Client: The target is a cupin type-1 domain-containing protein from Polynucleobacter, with this sequence: MKYFSLMQKIIALTFFSILTQQVYAQVTAKDFVVIKPDQVVWGDAPAGVKTAILYGDPNKPGMYVVRNIFPEGIMSSPHFHTQDRFVTVIKGTWYAGTDASWDPATTVGLPAGSMMFHPAGVVHFDGAIKGPTEIQIIGMGPVSTTPSYPNEPRFGKPHKLN

The starting design is a 78-residue minibinder: MGKILELSESEDKAIKKFFKKLGKALKKAKDIKKVEKKYKKELKKILKGMSSEFLKEQAISYLNNMVAADSGDPKFPV

Folding the sequences together gives this model.
């Protein structure tokens, strides 16, 4: 069994320590982040949905925090995500379905304060029915979304499929 | 010791104005990639005035998400 010399071990440990310090300087410069409600920057998404990234980047490794506002009567079409995520209802009532039907009658109404865990790979659809609804999503990126029906809009007025 | 990072009033106004302008441009766009390129360059100018690298990265993430959302990109999180 061959062993590295002490000098080789010291050089390797020193080089590794330098590399980790450089990574730490870029990643671990950590401050508290505050976003008050009037500081949320809303962007437009299809069907009148509003979206905001409060933290991180859902397309990159690491935690992200996103908020969405769905107008009355607008729901995501059936889909799944490649990573687990948590949905918290901030305002209004969130209607969640756990299949590919896109049928609002099958949904469960989740009032403000509710939390729903969305496991990776599991089909669901959700949105607003009566009045607009605001949700917050927390997860780990990178995440992508696969629609169950690619020819349907990602967001829209639901209709029973098949 | 960690600081509290928060957009200043002027930074918040500048960022909101920029993203409102981007949203209007995306609605009118025939070529979303041209709009993305133009507005990434514009955002870079705005970000030069900001002190927080984290807040700069957040603004860039926001632009990418808006472009993905408008194009129907599977990377747009719901």
């Amino acid at each position: 069994m061959k062993y590295f010399s002490l000098m080789q071990k010291i050089i390797a440990l020193t080089f590794f320590s330098i590399l980790t310090q450089q990574v730490y300087a870029q990643v671990t410069a950590k401050d508290f982040v505050v976003i008050k409600p009037d500081q949320v920057v809303w962007g437009d998404a299809p069907a009148g949905v509003k979206t905001a990234i409060l933290y991180g980047d859902p397309n990159k490794p690491g935690m992200y925090v996103v908020r969405n506002i769905f107008p009355e009567g607008i729901m995501s079409s059936p889909h799944f995500h490649t990573q687990d995520r948590f949905v918290t209802v901030i305002k209004g009532t969130w209607y969640a379905g756990t299949d590919a039907s896109w049928d609002p009658a099958t949904t469960v109404g989740l009032p403000a304060g509710s939390m729903m865990f969305h496991p990776a790979g599991v089909v669901h659809f959700d949105g607003a029915i009566k009045g607009p609804t605001e949700i917050q999503i927390i997860g780990m990126g990178p995440v992508s979304t696969t629609p169950s029906y690619p020819n349907e809009p990602r967001f829209g007025k639901p209709h029973k499929l098949n | 010791m960690g600081k509290i990072l928060e957009l200043s009033e002027s930074e918040d106004k500048a960022i909101k104005k920029f993203f409102k302008k981007l949203g209007k441009a995306l609605k009118k766009a025939k070529d979303i990639k041209k709009v993305e390129k133009k507005y990434k360059k514009e955002l870079k100018k705005i970000l030069k005035g900001m002190s927080s690298e984290f807040l700069k990265e957040q603004a860039i993430s926001y632009l990418n998400n808006m472009v993905a959302a408008d194009s129907g990109d599977p990377k747009f999180p719901v």

How does it sit on the target?

Consultant: All structures and effects here come from computation, not from experiment. The binder's N-terminal loop pairs its backbone with target F32 and V34, while its E6 forms a salt bridge with target K36. Helix 1 gathers I15, K16 and F19 around target V41. Helix 3 runs from target V33 and Y55, past I53, to A45. In the binder's tail, F76 rests against target A45, T51 and F155. This design is the first incumbent, meaning the best so far, on which each round builds and against which it is judged.

Client: What do E6D and F76A do in round 1?

Consultant: The pair is predicted to be deleterious. No reliable pose emerges, so the new contacts are unknown. The shorter aspartate may fail to reach target K36 and Q39, and alanine lacks the ring that meets target F155. Either could be responsible.

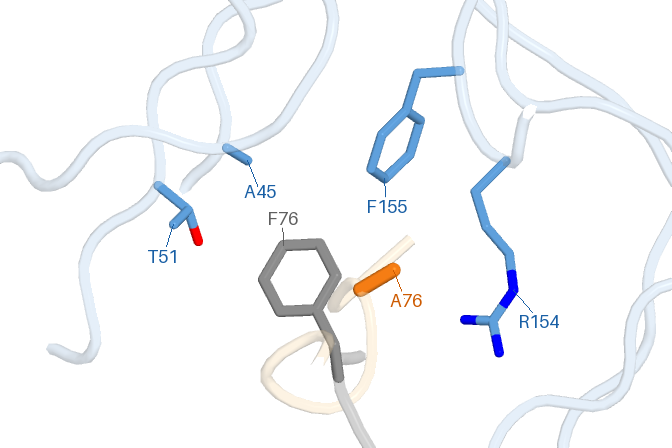
F76A near target A45, T51, R154 and F155, with the old side chain gray, the new one orange and target residues blue. In every panel, a dashed line is a polar contact in that particular model; only those that persist from model to model count as bonds in the text.

Client: And round 2, with L7S and F76V?

Consultant: This variant ranks lower, and its placement is uncertain. Binder L7 only grazes target Q39, whereas F76 is well engaged. Valine may be too small to replace the ring, though the effect of L7S cannot be separated out.

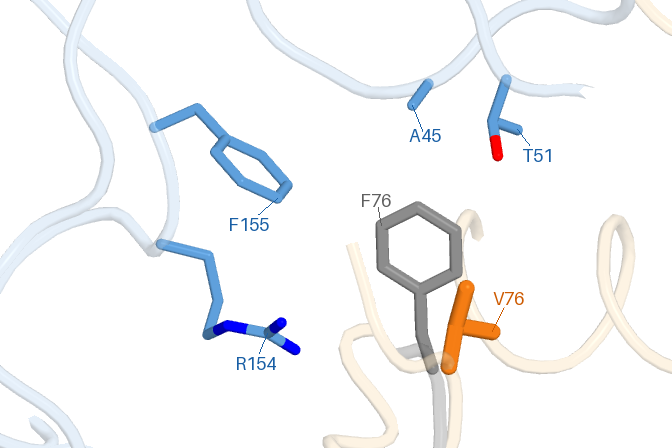
F76V beside target A45, T51, R154 and F155.

Client: Round 3 tries G2S alone.

Consultant: It is predicted to be neutral. Glycine hardly meets the target, while serine hydrogen-bonds to the backbone of target K30 and leans on F32. Contacts so near the chain's end apparently add little.

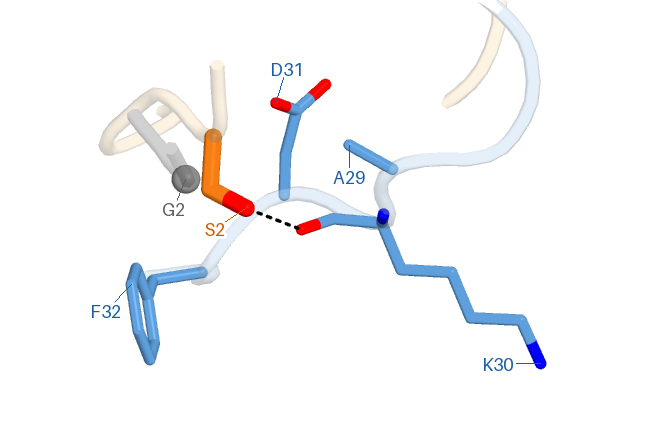
G2S beside target K30, D31 and F32.

Client: What about E6M with V78A in round 4?

Consultant: The ranking barely moves. Methionine gives up the salt bridge but lies along target V34, K36 and Q39. The binder's last residue leaves target R85 and F155 for a site by V87, W94 and I137, and binder P74 loses its backbone bond to target T145. Gains and losses may cancel.

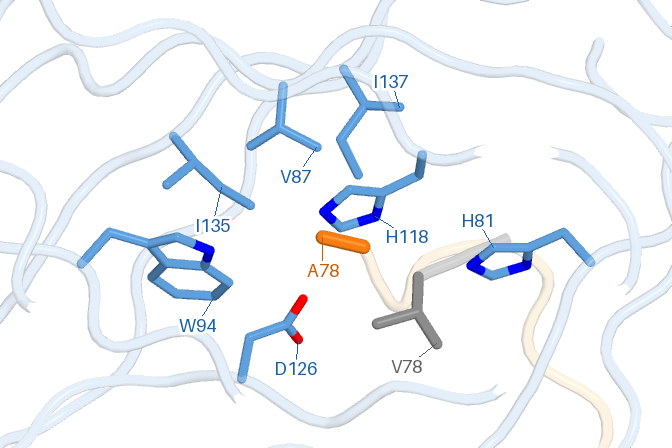
V78A near target H81, V87, W94, H118 and I137, with the old binder laid onto the new pose.

Client: Round 5 puts D12R in helix 1.

Consultant: It is expected to make no real difference. Aspartate is scarcely in contact, whereas arginine reaches target Q39 and V41 and bonds to the backbone of D38. However, binder K16 loses its own bond to that backbone and binder E6 its salt bridge, so this looks like an even trade.

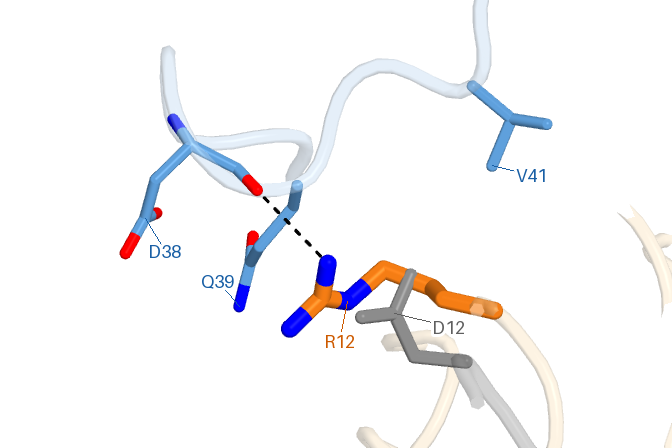
D12R beside target D38, Q39 and V41.

Client: How do E6S and K16Y fare in round 6?

Consultant: They are expected to hurt, and they yield no dependable pose. Serine cannot form the salt bridge with target K36, and tyrosine may not reproduce lysine's bond to the backbone of target D38. Both explanations rest on the old contacts alone.

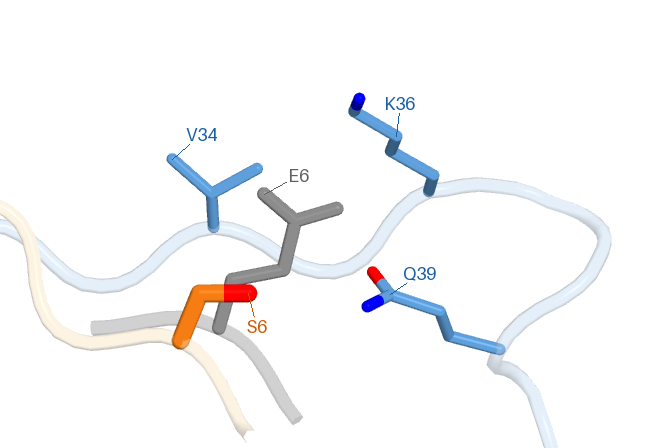
E6S near target V34, K36 and Q39.

Client: Round 7 combines E6Q and F54R.

Consultant: That ranks lower, again without a trustworthy structure, so the start remains the incumbent. Glutamine removes the charge facing target K36, and arginine puts a charge where phenylalanine covers target V33 and Y55. Since round 4 tolerates losing the salt bridge, F54R is a plausible cause, but it is not isolated.

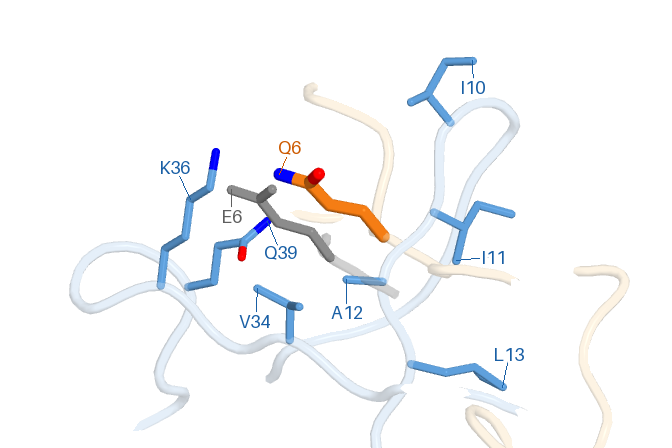
E6Q with target residues including V34, K36 and Q39.

Client: What happens with D70F, on helix 3, in round 8?

Consultant: It ranks far higher and becomes the incumbent. Aspartate has no steady target contact, while phenylalanine lies across target D44, A45 and P46. Binder M66 also gains contact with D44, although binder K27 comes near the like charge of target K50. The likely benefit is covering a small nonpolar patch, perhaps aided by removing a negative charge near target D44.

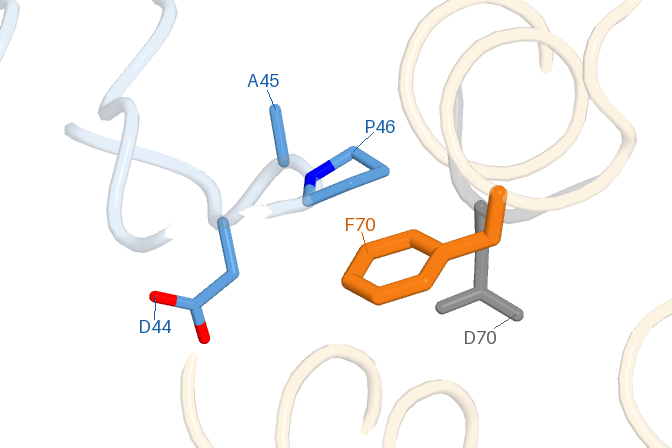
D70F beside target D44, A45 and P46.

Client: Round 9 makes S61I and Y62N in the same helix.

Consultant: Together they are predicted to be strongly beneficial, and both are carried forward. Isoleucine gives up serine's hydrogen bond to target D57 but still touches it and adds packing on target I53. Asparagine sheds tyrosine's contacts with target V41 and A52 while keeping the packing and backbone bond at I53. The helix may fit better around I53, though neither mutation can take the credit alone.

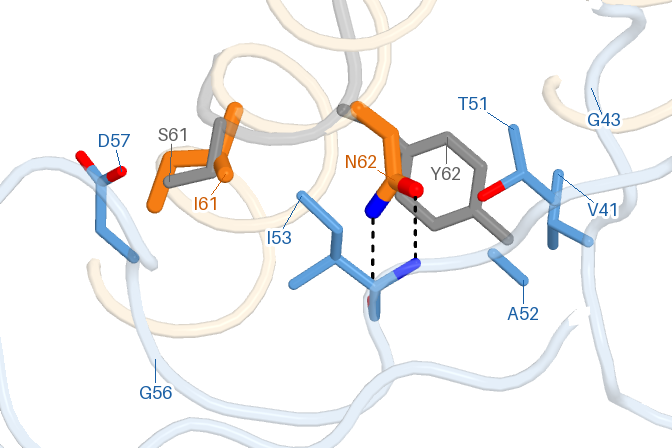
S61I and Y62N with target V41, A52, I53 and D57.

Client: And F70Y in round 10?

Consultant: The prediction is neutral, so the binder keeps F70. Tyrosine covers the same target residues, D44 to P46, and adds a hydrogen bond to the backbone of A45. That suggests the ring does the useful work.

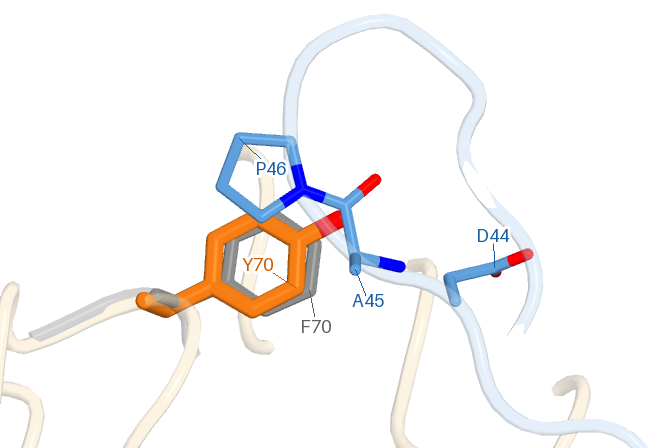
F70Y beside target D44, A45 and P46.

Client: Round 11 pairs L5I with I15L.

Consultant: This ranks higher and is the new incumbent. Binder residue 5 keeps its contact with target D31 and its backbone pairing, and residue 15 stays on target V41. Elsewhere, binder Q58 gains a bond to the backbone of target I53, while binder N65 loses one to target T51. The contacts do not clearly explain the gain.

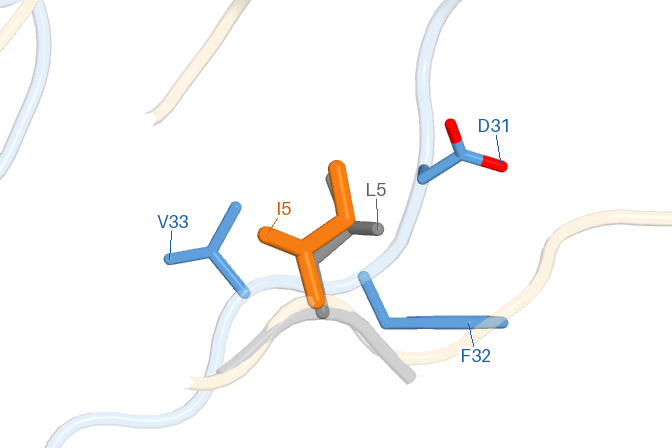
L5I beside target D31, F32 and V33.

Client: What comes of I61Q and N62L in round 12?

Consultant: They are predicted to be deleterious. Glutamine hydrogen-bonds to target D57 but leaves I53, and leucine shifts to target V41, G43 and T51, with no polar group to bond to the I53 backbone. Binder Q58 loses its bond there too. Loosening the hold on I53 probably accounts for the drop.

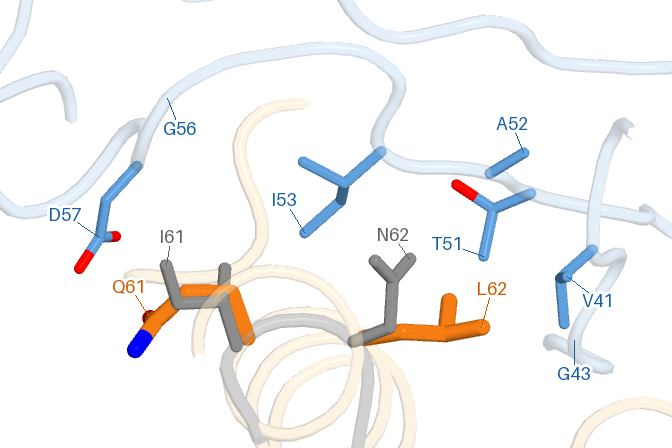
I61Q and N62L with target V41, G43, T51, I53 and D57.

Client: Round 13 brings G2S together with P74A.

Consultant: They rank level with the incumbent. Serine again reaches target K30 and F32. Alanine preserves proline's bond to target T145, which runs between backbones and so need not depend on the side chain.

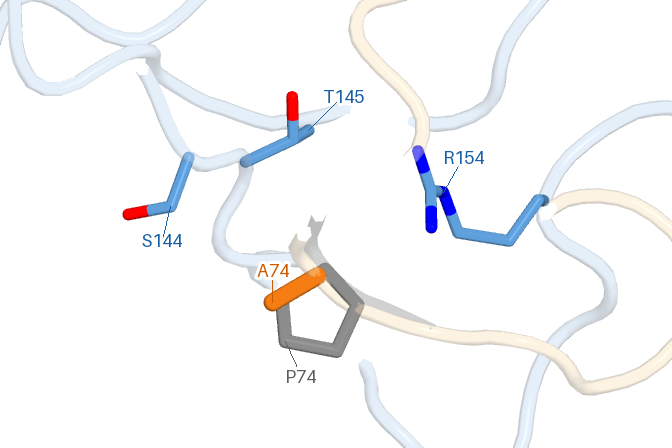
P74A near target S144, T145 and R154.

Client: How about G2L and G23Y in round 14?

Consultant: That combination is expected to hurt. Both glycines are nearly out of contact, whereas leucine meets target F32 and tyrosine, on helix 1, meets target D44. But binder K27 loses the packing and salt bridge it has with D44 in the incumbent. Tyrosine may displace a better partner, though leucine could contribute.

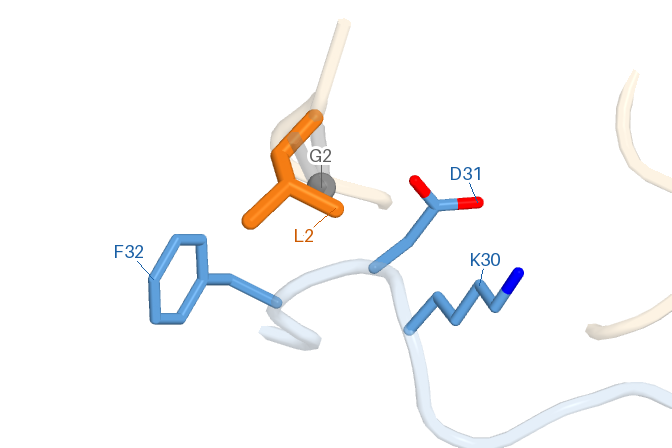
G2L beside target K30, D31 and F32.

Client: Round 15 has K3R and P74A.

Consultant: The pair is predicted to be neutral. Arginine forms a salt bridge with target D31 in place of a hydrogen bond from the binder's backbone, and the pairing with target F32 persists. Alanine again holds target T145. Competition from water may limit the salt bridge's value.

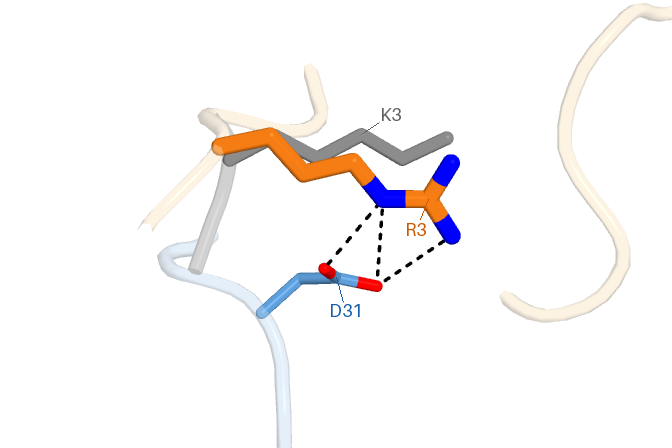
K3R beside target D31.

Client: What does K24F do in round 16?

Consultant: It leaves the ranking essentially unchanged. Lysine and phenylalanine alike only brush target D44 from helix 1, so the ring seems to have nothing to cover.

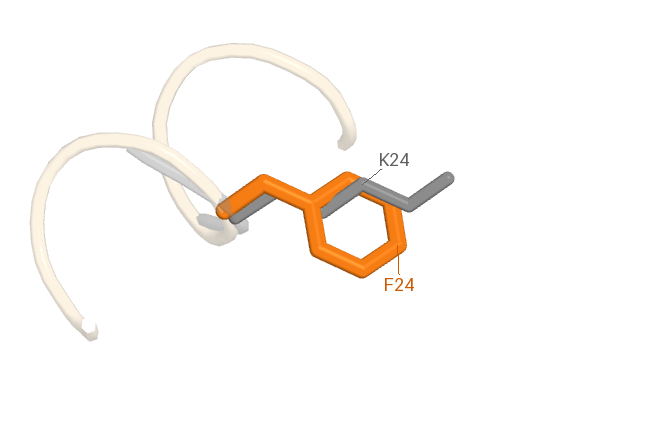
K24F, with no target residue close enough to be drawn.

Client: Round 17 tries P77Y in the tail.

Consultant: It is expected neither to help nor to hurt. Tyrosine keeps proline's contact with target P58, extends to Y64, V66 and V143, and hydrogen-bonds to Y64 and R85. Meanwhile, binder D73, P74 and F76 lose backbone bonds to target R154 or T145, which may offset the extra packing.

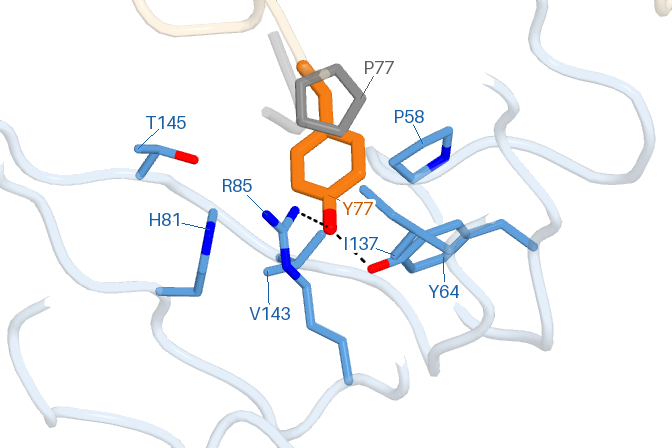
P77Y among target P58, Y64, R85, V143 and T145.

Client: And P77W in round 18?

Consultant: It also ranks about the same, so proline stays. Tryptophan spreads over target I53, P58, V66 and R85, but proline's backbone bond to R85 goes, as do those from binder D73 and P74 to target R154 and T145. Both large rings seem to gain contact at the expense of the tail's existing anchors.

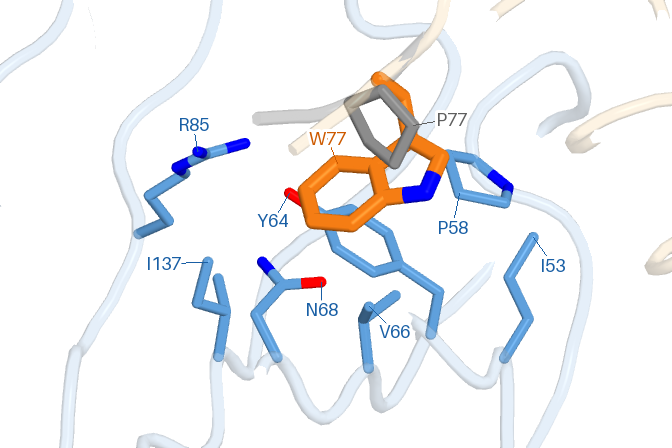
P77W among target I53, P58, V66 and R85.

Client: What is the effect of I61P in round 19?

Consultant: It ranks lower. Proline still touches target D57 but loses I53, and binder Q58 again loses its bond to the I53 backbone. Proline also lacks the amide hydrogen a helix uses, so it may distort helix 3.

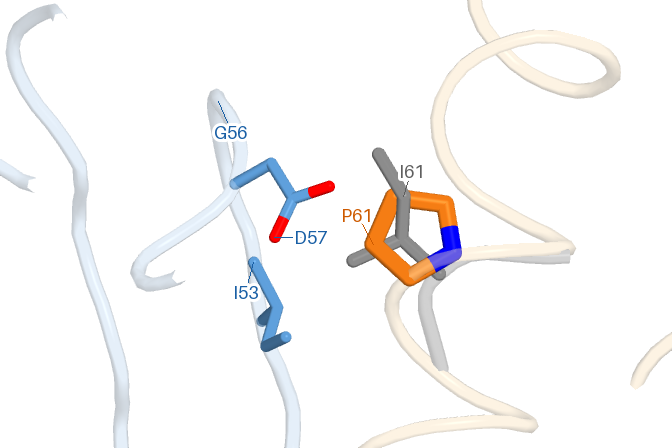
I61P beside target I53, G56 and D57.

Client: Which design comes out best overall?

Consultant: The incumbent from round 11, carrying L5I, I15L, S61I, Y62N and D70F. It ranks far higher than the start, and its interface is predicted with confidence. Its sequence is: MGKIIELSESEDKALKKFFKKLGKALKKAKDIKKVEKKYKKELKKILKGMSSEFLKEQAIINLNNMVAAFSGDPKFPV

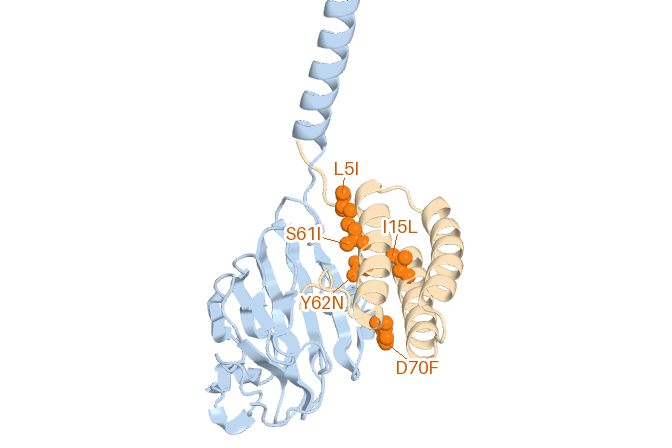
The whole final complex, with the target pale blue, the binder pale orange and side chains that differ from the start as orange spheres.

Client: So what does this target want from a binder?

Consultant: The predictions favor an aromatic ring at binder position 70, phenylalanine or tyrosine, over target D44, A45 and P46. They also favor a helix 3 centered on target I53, with nonpolar I61 packing against it and the amides of N62 and Q58 bonding to its backbone.

Around that core, the preferred design pairs its N-terminal backbone with target F32 and V34, with I5 in that stretch and L15 on target V41. It keeps binder F54 on target V33 and Y55, binder F76 on target T51 and F155, and binder K27 opposite target D44, although the evidence for these comes from paired mutations. The salt bridge from binder E6 appears dispensable in at least one setting.

The predictions argue against proline at position 61 and other changes that abandon target I53. More tentatively, they discourage shrinking binder F76, charging position 54 or crowding K27. Extra contacts at the binder's ends bring no predicted gain, so the tail's backbone bonds to target T145 and R154 are not worth trading for bulk.